The target is a reverse transcriptase-like protein from Lacticaseibacillus, possibly a single domain of it: MLKLYTDAATKGNPGPSAAGLLIVDGAHTVERGLALGNMDNHSAEFAAAIAGLKLLVQLGYAGQNVTLISDSQVLIDALGNGYSKHHPAALDQLQTLADAFPMLIPTWQNDHRNKGAHTLALRKLAEIEREDG

The starting binder is an 81-residue miniprotein: NNLSPEERERLDAIQIVAAYLPDLIRRFEETSRGLPAAFIELFTNGERREEVKAEIRNLIKQLIRFRDQIKRAIEFLESQV

The predicted pose of the binder on its target:
């Protein structure tokens, strides 16, 4: 099954944030880091997931089943329950994007198992900090 | 190791969906448990009527989402047999 790993890194809380995105399609992988702007750490995890689903659509993965993997329990619970007290707009956006996929399966994994996406997020955050200087 | 790479990928997808289905059923059941009390409040608390209607609509919307996901998971598993 297609796997999307997402993680976010934030300096401060709130602060400058970056997403790390890792797509695993059999033996093929796609790696991306991108700036998210300034936000708190939980909002950044939702933004990273939104960016990850948008990237899947851009790469032509619409119509495939997807496992979304994150170490954010807040994000995974919101997707699993279809409800978020504190991030309803971000969840609405995720649910709209999820309609492009027959099934979007939210899966929690600890940070040790999400190292690829974590490293991409940290590397991008470091680049942002050097540019802002 | 008797499985081809394609067979391993297919079995991995089956296992992911088969593990997801019980979780969907549990969330559906948990959400449905809120309906009896919500309908009692709808008929017994006129001051909160509109709030309670919105709560009931949200619970039903969640149940519809779980129903649709359960259907898709079952259809996927059926297609693998």

The target site combines strand residues Met103 to Pro106, loop residues such as Met1, Tyr83 and Pro102, and a more polar patch around Asp77, Gly80, Asn81 and Gln95. The binder meets it with two helices. Every structure and every effect on binding described here comes from computation, not experiment.

## Design 1: I16T and F66Y

Binder Ile16 rests on target Met1 and Ile105, and Phe66 on target Gly80 and Asn81. With I16T and F66Y, the binder is predicted to hold the target about as firmly, and neither change is kept. Thr16 loses target Ile105, while Tyr66 hydrogen-bonds to the backbone of target Gly80 and Asn81. The new polar contacts may offset the lost packing.

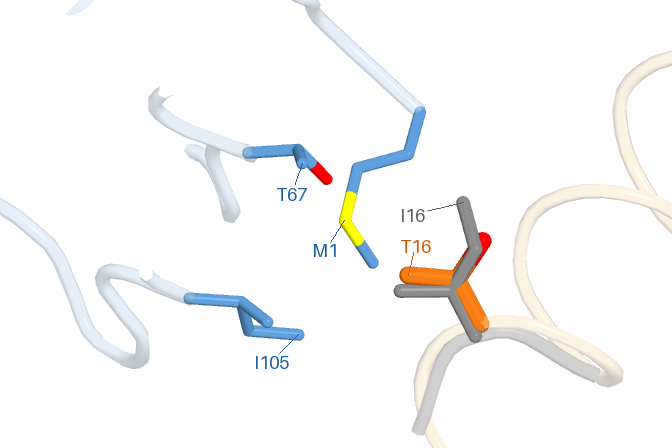
I16T beside target Met1, Thr67 and Ile105, with the old side chain gray, the new one orange and target residues blue. In every panel, a dashed line is a polar contact in that particular model; the discussion ignores those that don't recur across predictions.

## Design 2: V17F and R72L

Binder Val17 touches target Met103, as does Arg72, which also hydrogen-bonds to the target's Pro102 backbone. V17F and R72L leave predicted binding about where it was and are set aside. Phe17 spreads over target Met1, Asn65, Met103 and Ile105, and Leu72 keeps only Met103. Binder Ala13 and Phe76 lose their contacts, so the ring may largely replace packing its neighbours supplied.

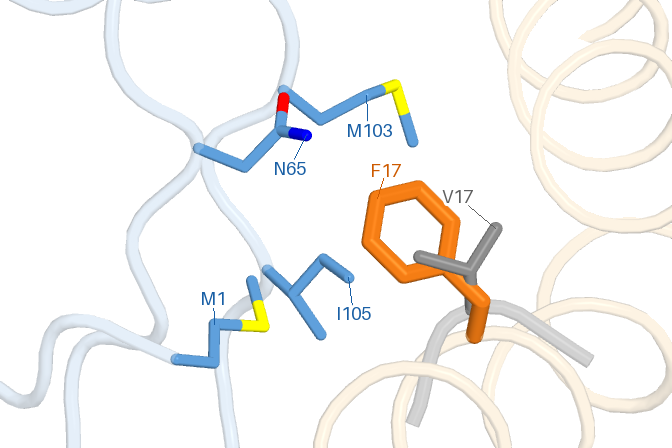
V17F with target Met1, Asn65, Met103 and Ile105.

## Design 3: R27Y and R65Q

Binder Arg27 lies against target Gly80 and hydrogen-bonds to Asn81, while Arg65 leans on target Gln95. The binder with R27Y and R65Q is predicted to underperform the starting design, which stays. Tyr27 keeps the packing but not the hydrogen bond, and the shorter Gln65 only grazes its partner. Either loss could be responsible.

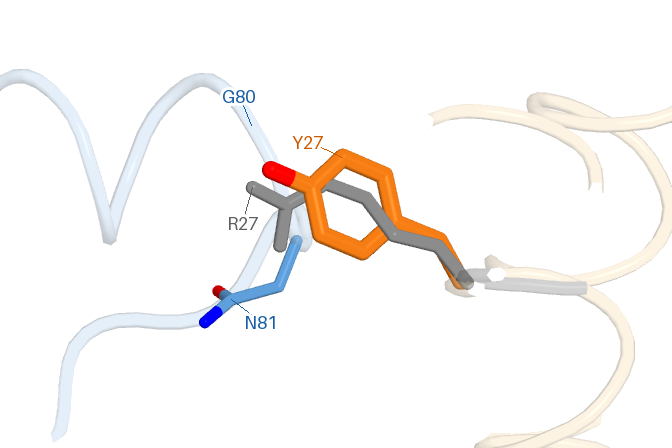
R27Y with target Gly80 and Asn81.

## Design 4: P22E

Pro22, in the binder's first helix, has no lasting contact with the target. With P22E, the modelled binder holds the target more firmly and becomes the best design so far. Glu22 makes no steady contact either, but binder Arg27 gains a salt bridge to target Asp77, and Tyr20 reaches target Met103. Proline lacks the amide hydrogen a helix needs for backbone bonding, so its removal may let the helix sit better.

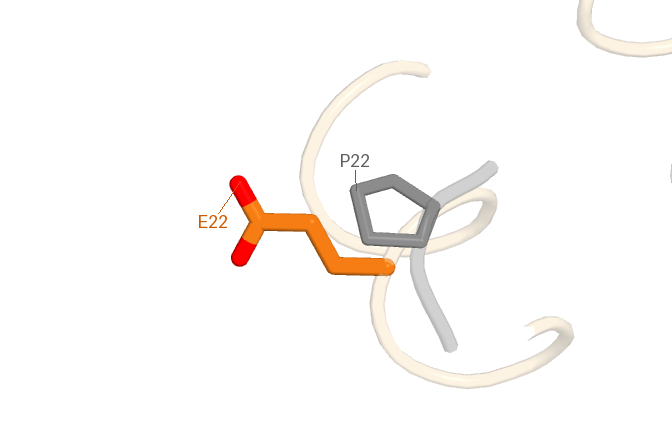
P22E, with no target residue near enough to draw.

## Design 5: Q62E

Binder Gln62 lies against target Tyr83. Placed in the best design so far, Q62E shifts predicted binding unfavorably and is dropped. Glu62 moves to target Gly82; binder Arg27 loses its salt bridge, and Phe66 leaves target Asn81. Since glutamate and glutamine are nearly the same shape, the added charge is the likely cause.

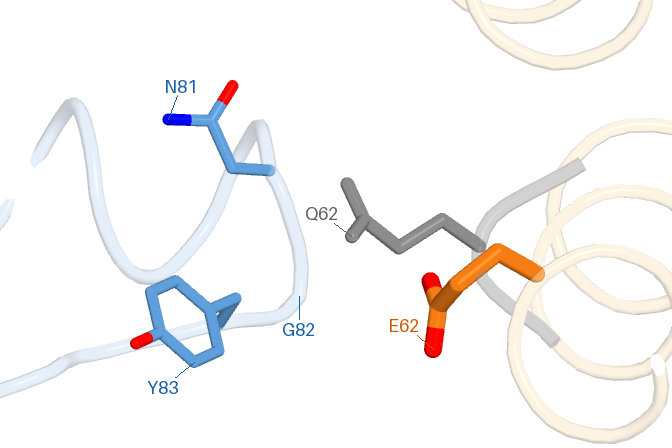
Q62E with target Asn81, Gly82 and Tyr83.

## Design 6: E9D and R65L

Binder Glu9 now only brushes target Met1, and Arg65 rests on target Gln95. The binder with E9D and R65L roughly matches the best design so far in predicted binding, without replacing it. Asp9 has no steady partner, and Leu65 skims target Asn81, Gly82 and Gln95. The binder's Arg27 salt bridge also disappears, which suggests that neither it nor the charge at 65 is indispensable.

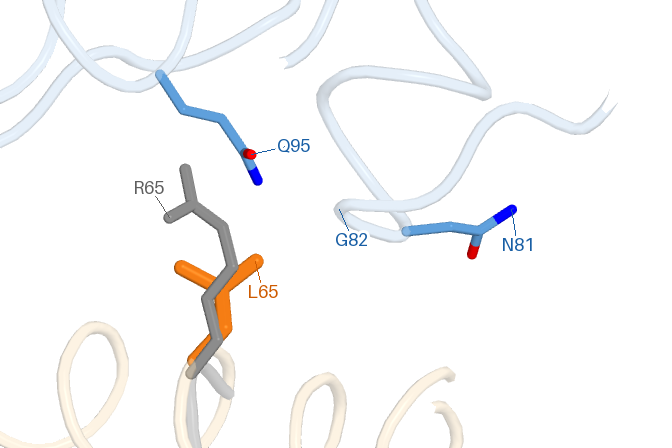
R65L with target Asn81, Gly82 and Gln95.

## Design 7: Y20W and N58S

Binder Tyr20 covers target Met103, Ile105 and Pro106, while Asn58 grazes target Tyr83. With Y20W and N58S, the binder is expected to hold the target more firmly, and both changes join P22E. Trp20 lies on target Met103 and Ile105, and Ser58 remains marginal. A broad indole plausibly suits this nonpolar strand, but the contacts do not explain the gain: binder Asp12 even loses a salt bridge to target Lys3. Neither change can be credited alone.

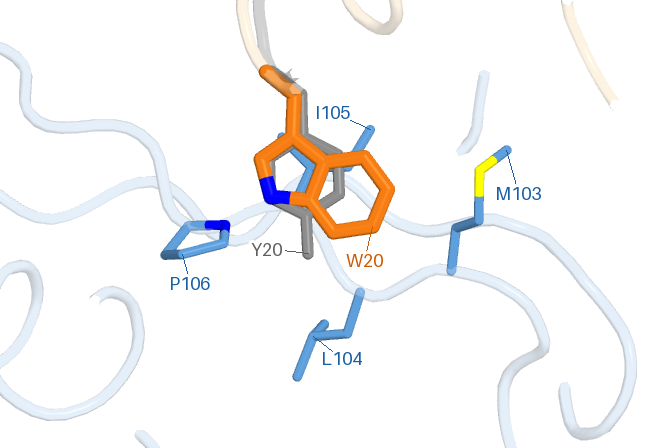
Y20W with target Met103, Leu104, Ile105 and Pro106.

## Design 8: W20Y and R72V

Binder Trp20 sits on target Met103 and Ile105, and Arg72 touches target Pro102 and bonds to its backbone. W20Y and R72V leave computed binding essentially unchanged and are not adopted. Tyr20 covers the same residues, and Val72 trades target Pro102 for Met103. Either aromatic ring seems to serve at 20, which cautions against attributing the previous gain to tryptophan.

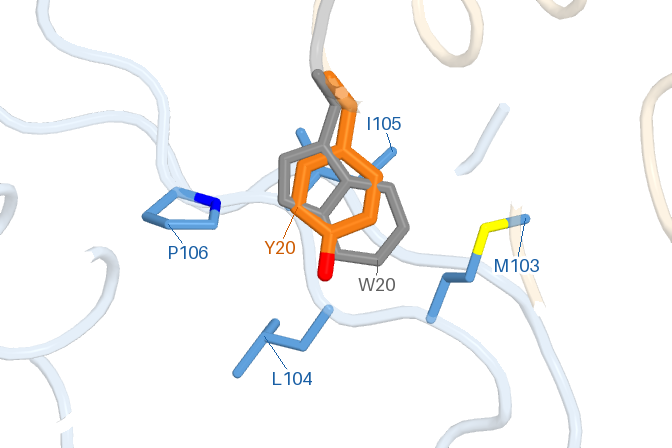
W20Y with target Met103, Leu104, Ile105 and Pro106.

## Design 9: N45D

Asn45 sits in a binder loop, with no steady target contact. The binder with N45D is predicted to match the best design so far, and the change is not retained. Asp45 is equally uninvolved, so its charge probably lies too far away to matter.

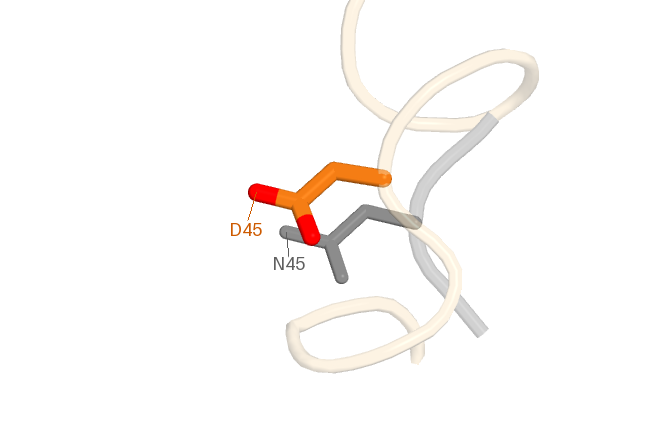
N45D, with no target residue within drawing range.

## Design 10: I16L and R27E

Binder Ile16 touches target Ile105, while Arg27 pairs with target Asp77, lies on Gly80 and hydrogen-bonds to Asn81. With I16L and R27E, the binder is predicted to hold the target less firmly, and both are discarded. Leu16 keeps target Ile105 and adds Thr67. Glu27 merely touches target Asn81, and binder Gln62 leaves target Tyr83. Placing a carboxylate near the target's Asp77 is the likelier fault, although it is not tested alone.

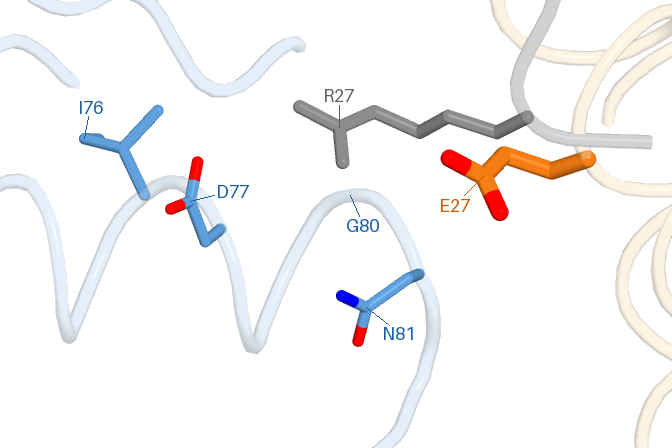
R27E with target Ile76, Asp77, Gly80 and Asn81.

## Design 11: R72V and E78L

Binder Arg72 bonds to the backbone of target Pro102, whereas Glu78 has no regular partner on the target. R72V and E78L leave modelled binding where it was and go no further. Val72 again settles on target Met103, and Leu78 stays out of the interface. Nonpolar packing apparently can stand in for this hydrogen bond.

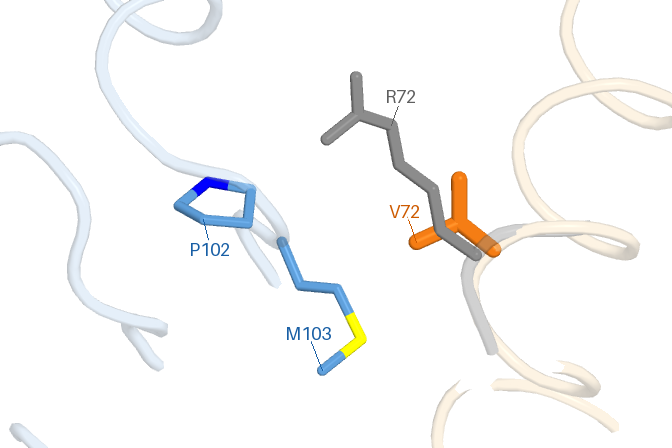
R72V with target Pro102 and Met103.

## Design 12: V17L and Q62R

Binder Val17 contacts target Met103, and Gln62 contacts target Tyr83. The binder with V17L and Q62R is predicted to underperform the best design so far and is dropped. Leu17 adds target Met1 and Ile105, while Arg62 keeps target Tyr83, touches Gly82 and bonds to the Asn81 backbone. These richer contacts do not explain the decline. As phenylalanine was tolerated at 17, charge at 62 is a reasonable suspect.

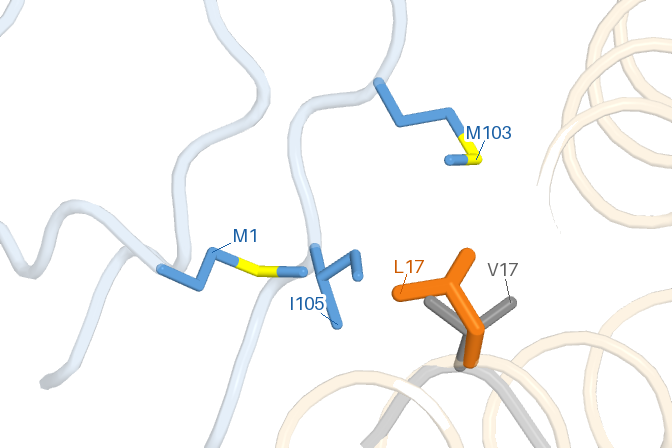
V17L with target Met1, Met103 and Ile105.

## Design 13: E9M and A73I

Binder Glu9 and Ala73 make only glancing contact, with target Met1 and Met103 respectively. With E9M and A73I, the binder is computed to hold the target about as firmly, and neither is kept. Met9 finds no steady partner and Ile73 remains peripheral, while binder Trp20 exchanges target Met103 for Gly80 and Pro106. Added hydrophobic bulk seems to offer little where it cannot be buried against the target.

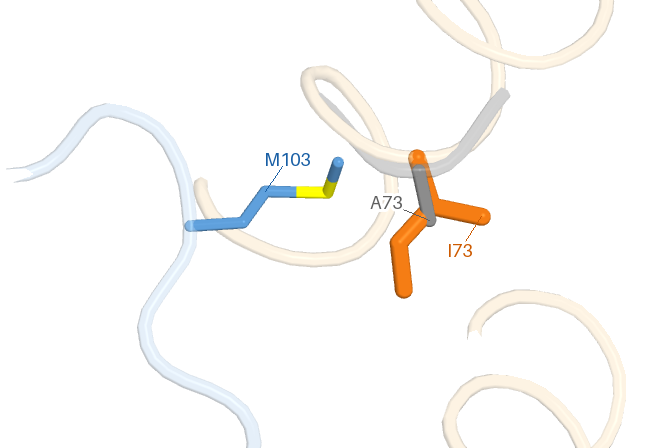
A73I with target Met103.

## Design 14: V52T

Val52, in the binder's second helix, makes no sustained target contact. V52T leaves predicted binding about the same and is not carried forward. Thr52 is similar in shape and likewise unengaged, so the interface probably does not sense its hydroxyl.

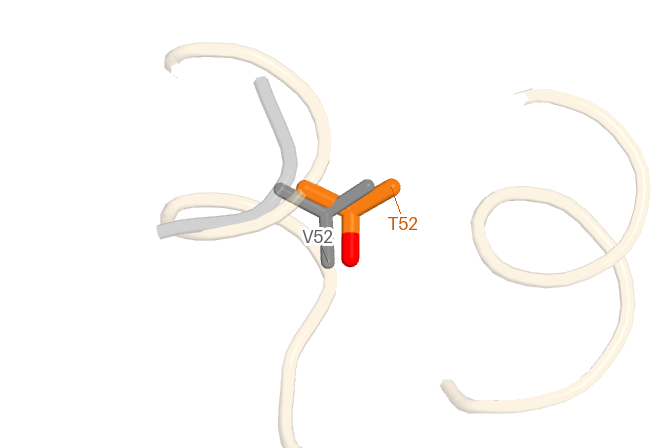
V52T, with no target residue close enough to show.

## Design 15: A13L and F76S

Binder Ala13 fits against target Met1, and Phe76 against target Met103. The binder with A13L and F76S is expected to underperform the best design so far, which stands. Leu13, though larger, only brushes its partner, while Ser76 still touches target Met103. Binder Ile16 loses target Ile105, and Trp20 slips from target Met103 toward Pro106. Crowding at 13, the missing ring at 76, or both may loosen the nonpolar cluster.

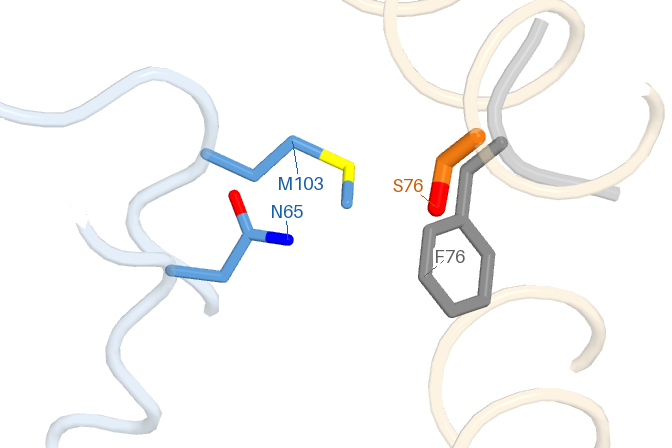
F76S with target Asn65 and Met103.

## Design 16: Q62D and R72N

Binder Gln62 rests on target Tyr83, and Arg72 engages target Pro102. With Q62D and R72N, the binder is predicted to hold the target far less firmly, and both are rejected. Asn72 preserves the packing and backbone bond, but Asp62 loses steady contact. Binder Arg27 gives up its bonds to target Asp77 and Asn81 for one to the Gly80 backbone. Given the result with Q62E, the short, acidic Asp62 is the more probable cause.

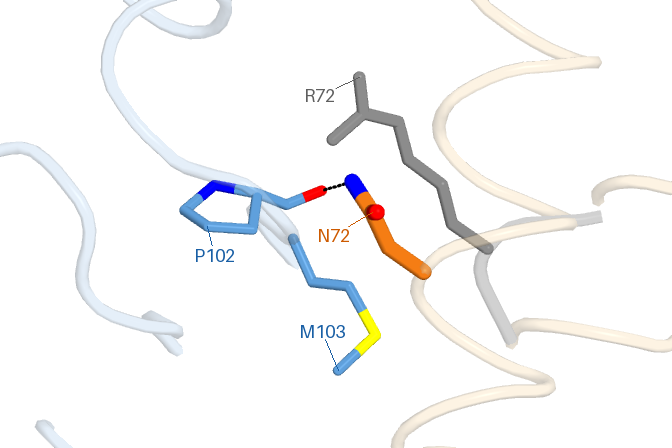
R72N with target Pro102 and Met103.

## Design 17: I16V and R65I

Binder Ile16 lies on target Ile105, and Arg65 on target Gln95. I16V and R65I shift predicted binding sharply for the worse and are not kept. Val16 still reaches target Ile105, Ile65 just skims target Gly82 and Gln95, and binder Arg27 loses its packing against target Asn81. These modest differences do not account for so large a drop, particularly as Thr16 and Leu65 were tolerated earlier. Branching next to the backbone may make isoleucine awkward at 65.

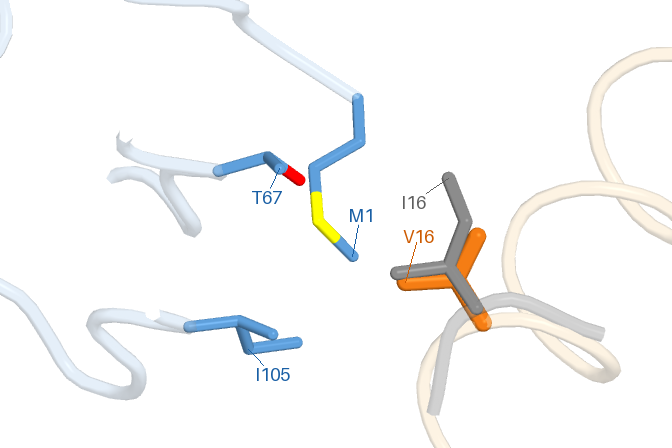
I16V with target Met1, Thr67 and Ile105.

## What the predictions favor

The best design overall is design 7, which carries Y20W, P22E and N58S and is predicted to bind better than the starting design, with a confidently modelled interface: NNLSPEERERLDAIQIVAAWLEDLIRRFEETSRGLPAAFIELFTNGERREEVKAEIRSLIKQLIRFRDQIKRAIEFLESQV

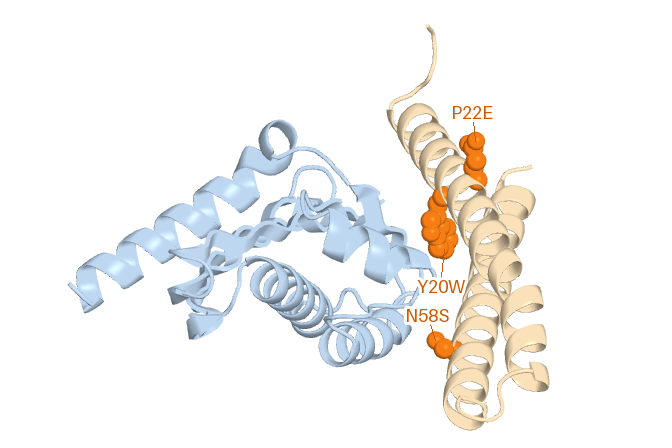
The final complex, with the target pale blue, the binder pale orange and the side chains that differ from the start as orange spheres.

Over target Met1, Met103 and Ile105, the predictions favor a nonpolar cluster from binder Ala13, Ile16, Val17 and Phe76, with tryptophan or tyrosine at 20. Enlarging these side chains to collect more contacts brings no clear benefit. Binder position 72 is more permissive, accepting either arginine bonded to the target's Pro102 backbone or a nonpolar residue on its Met103.

On the polar side, the predictions favor binder Arg27 facing target Asp77 and Asn81, and neutral Gln62 against target Tyr83. Binder Phe66 and Arg65 complete this patch, though tyrosine and leucine, respectively, appear tolerable. Within the binder's first helix, glutamate is preferred to proline at 22.

The clearest thing to avoid is an acidic residue at binder position 62. Arginine there, tyrosine or glutamate at 27, and the pairs A13L with F76S and I16V with R65I also accompany weaker predicted binding, although none of these changes is tested on its own.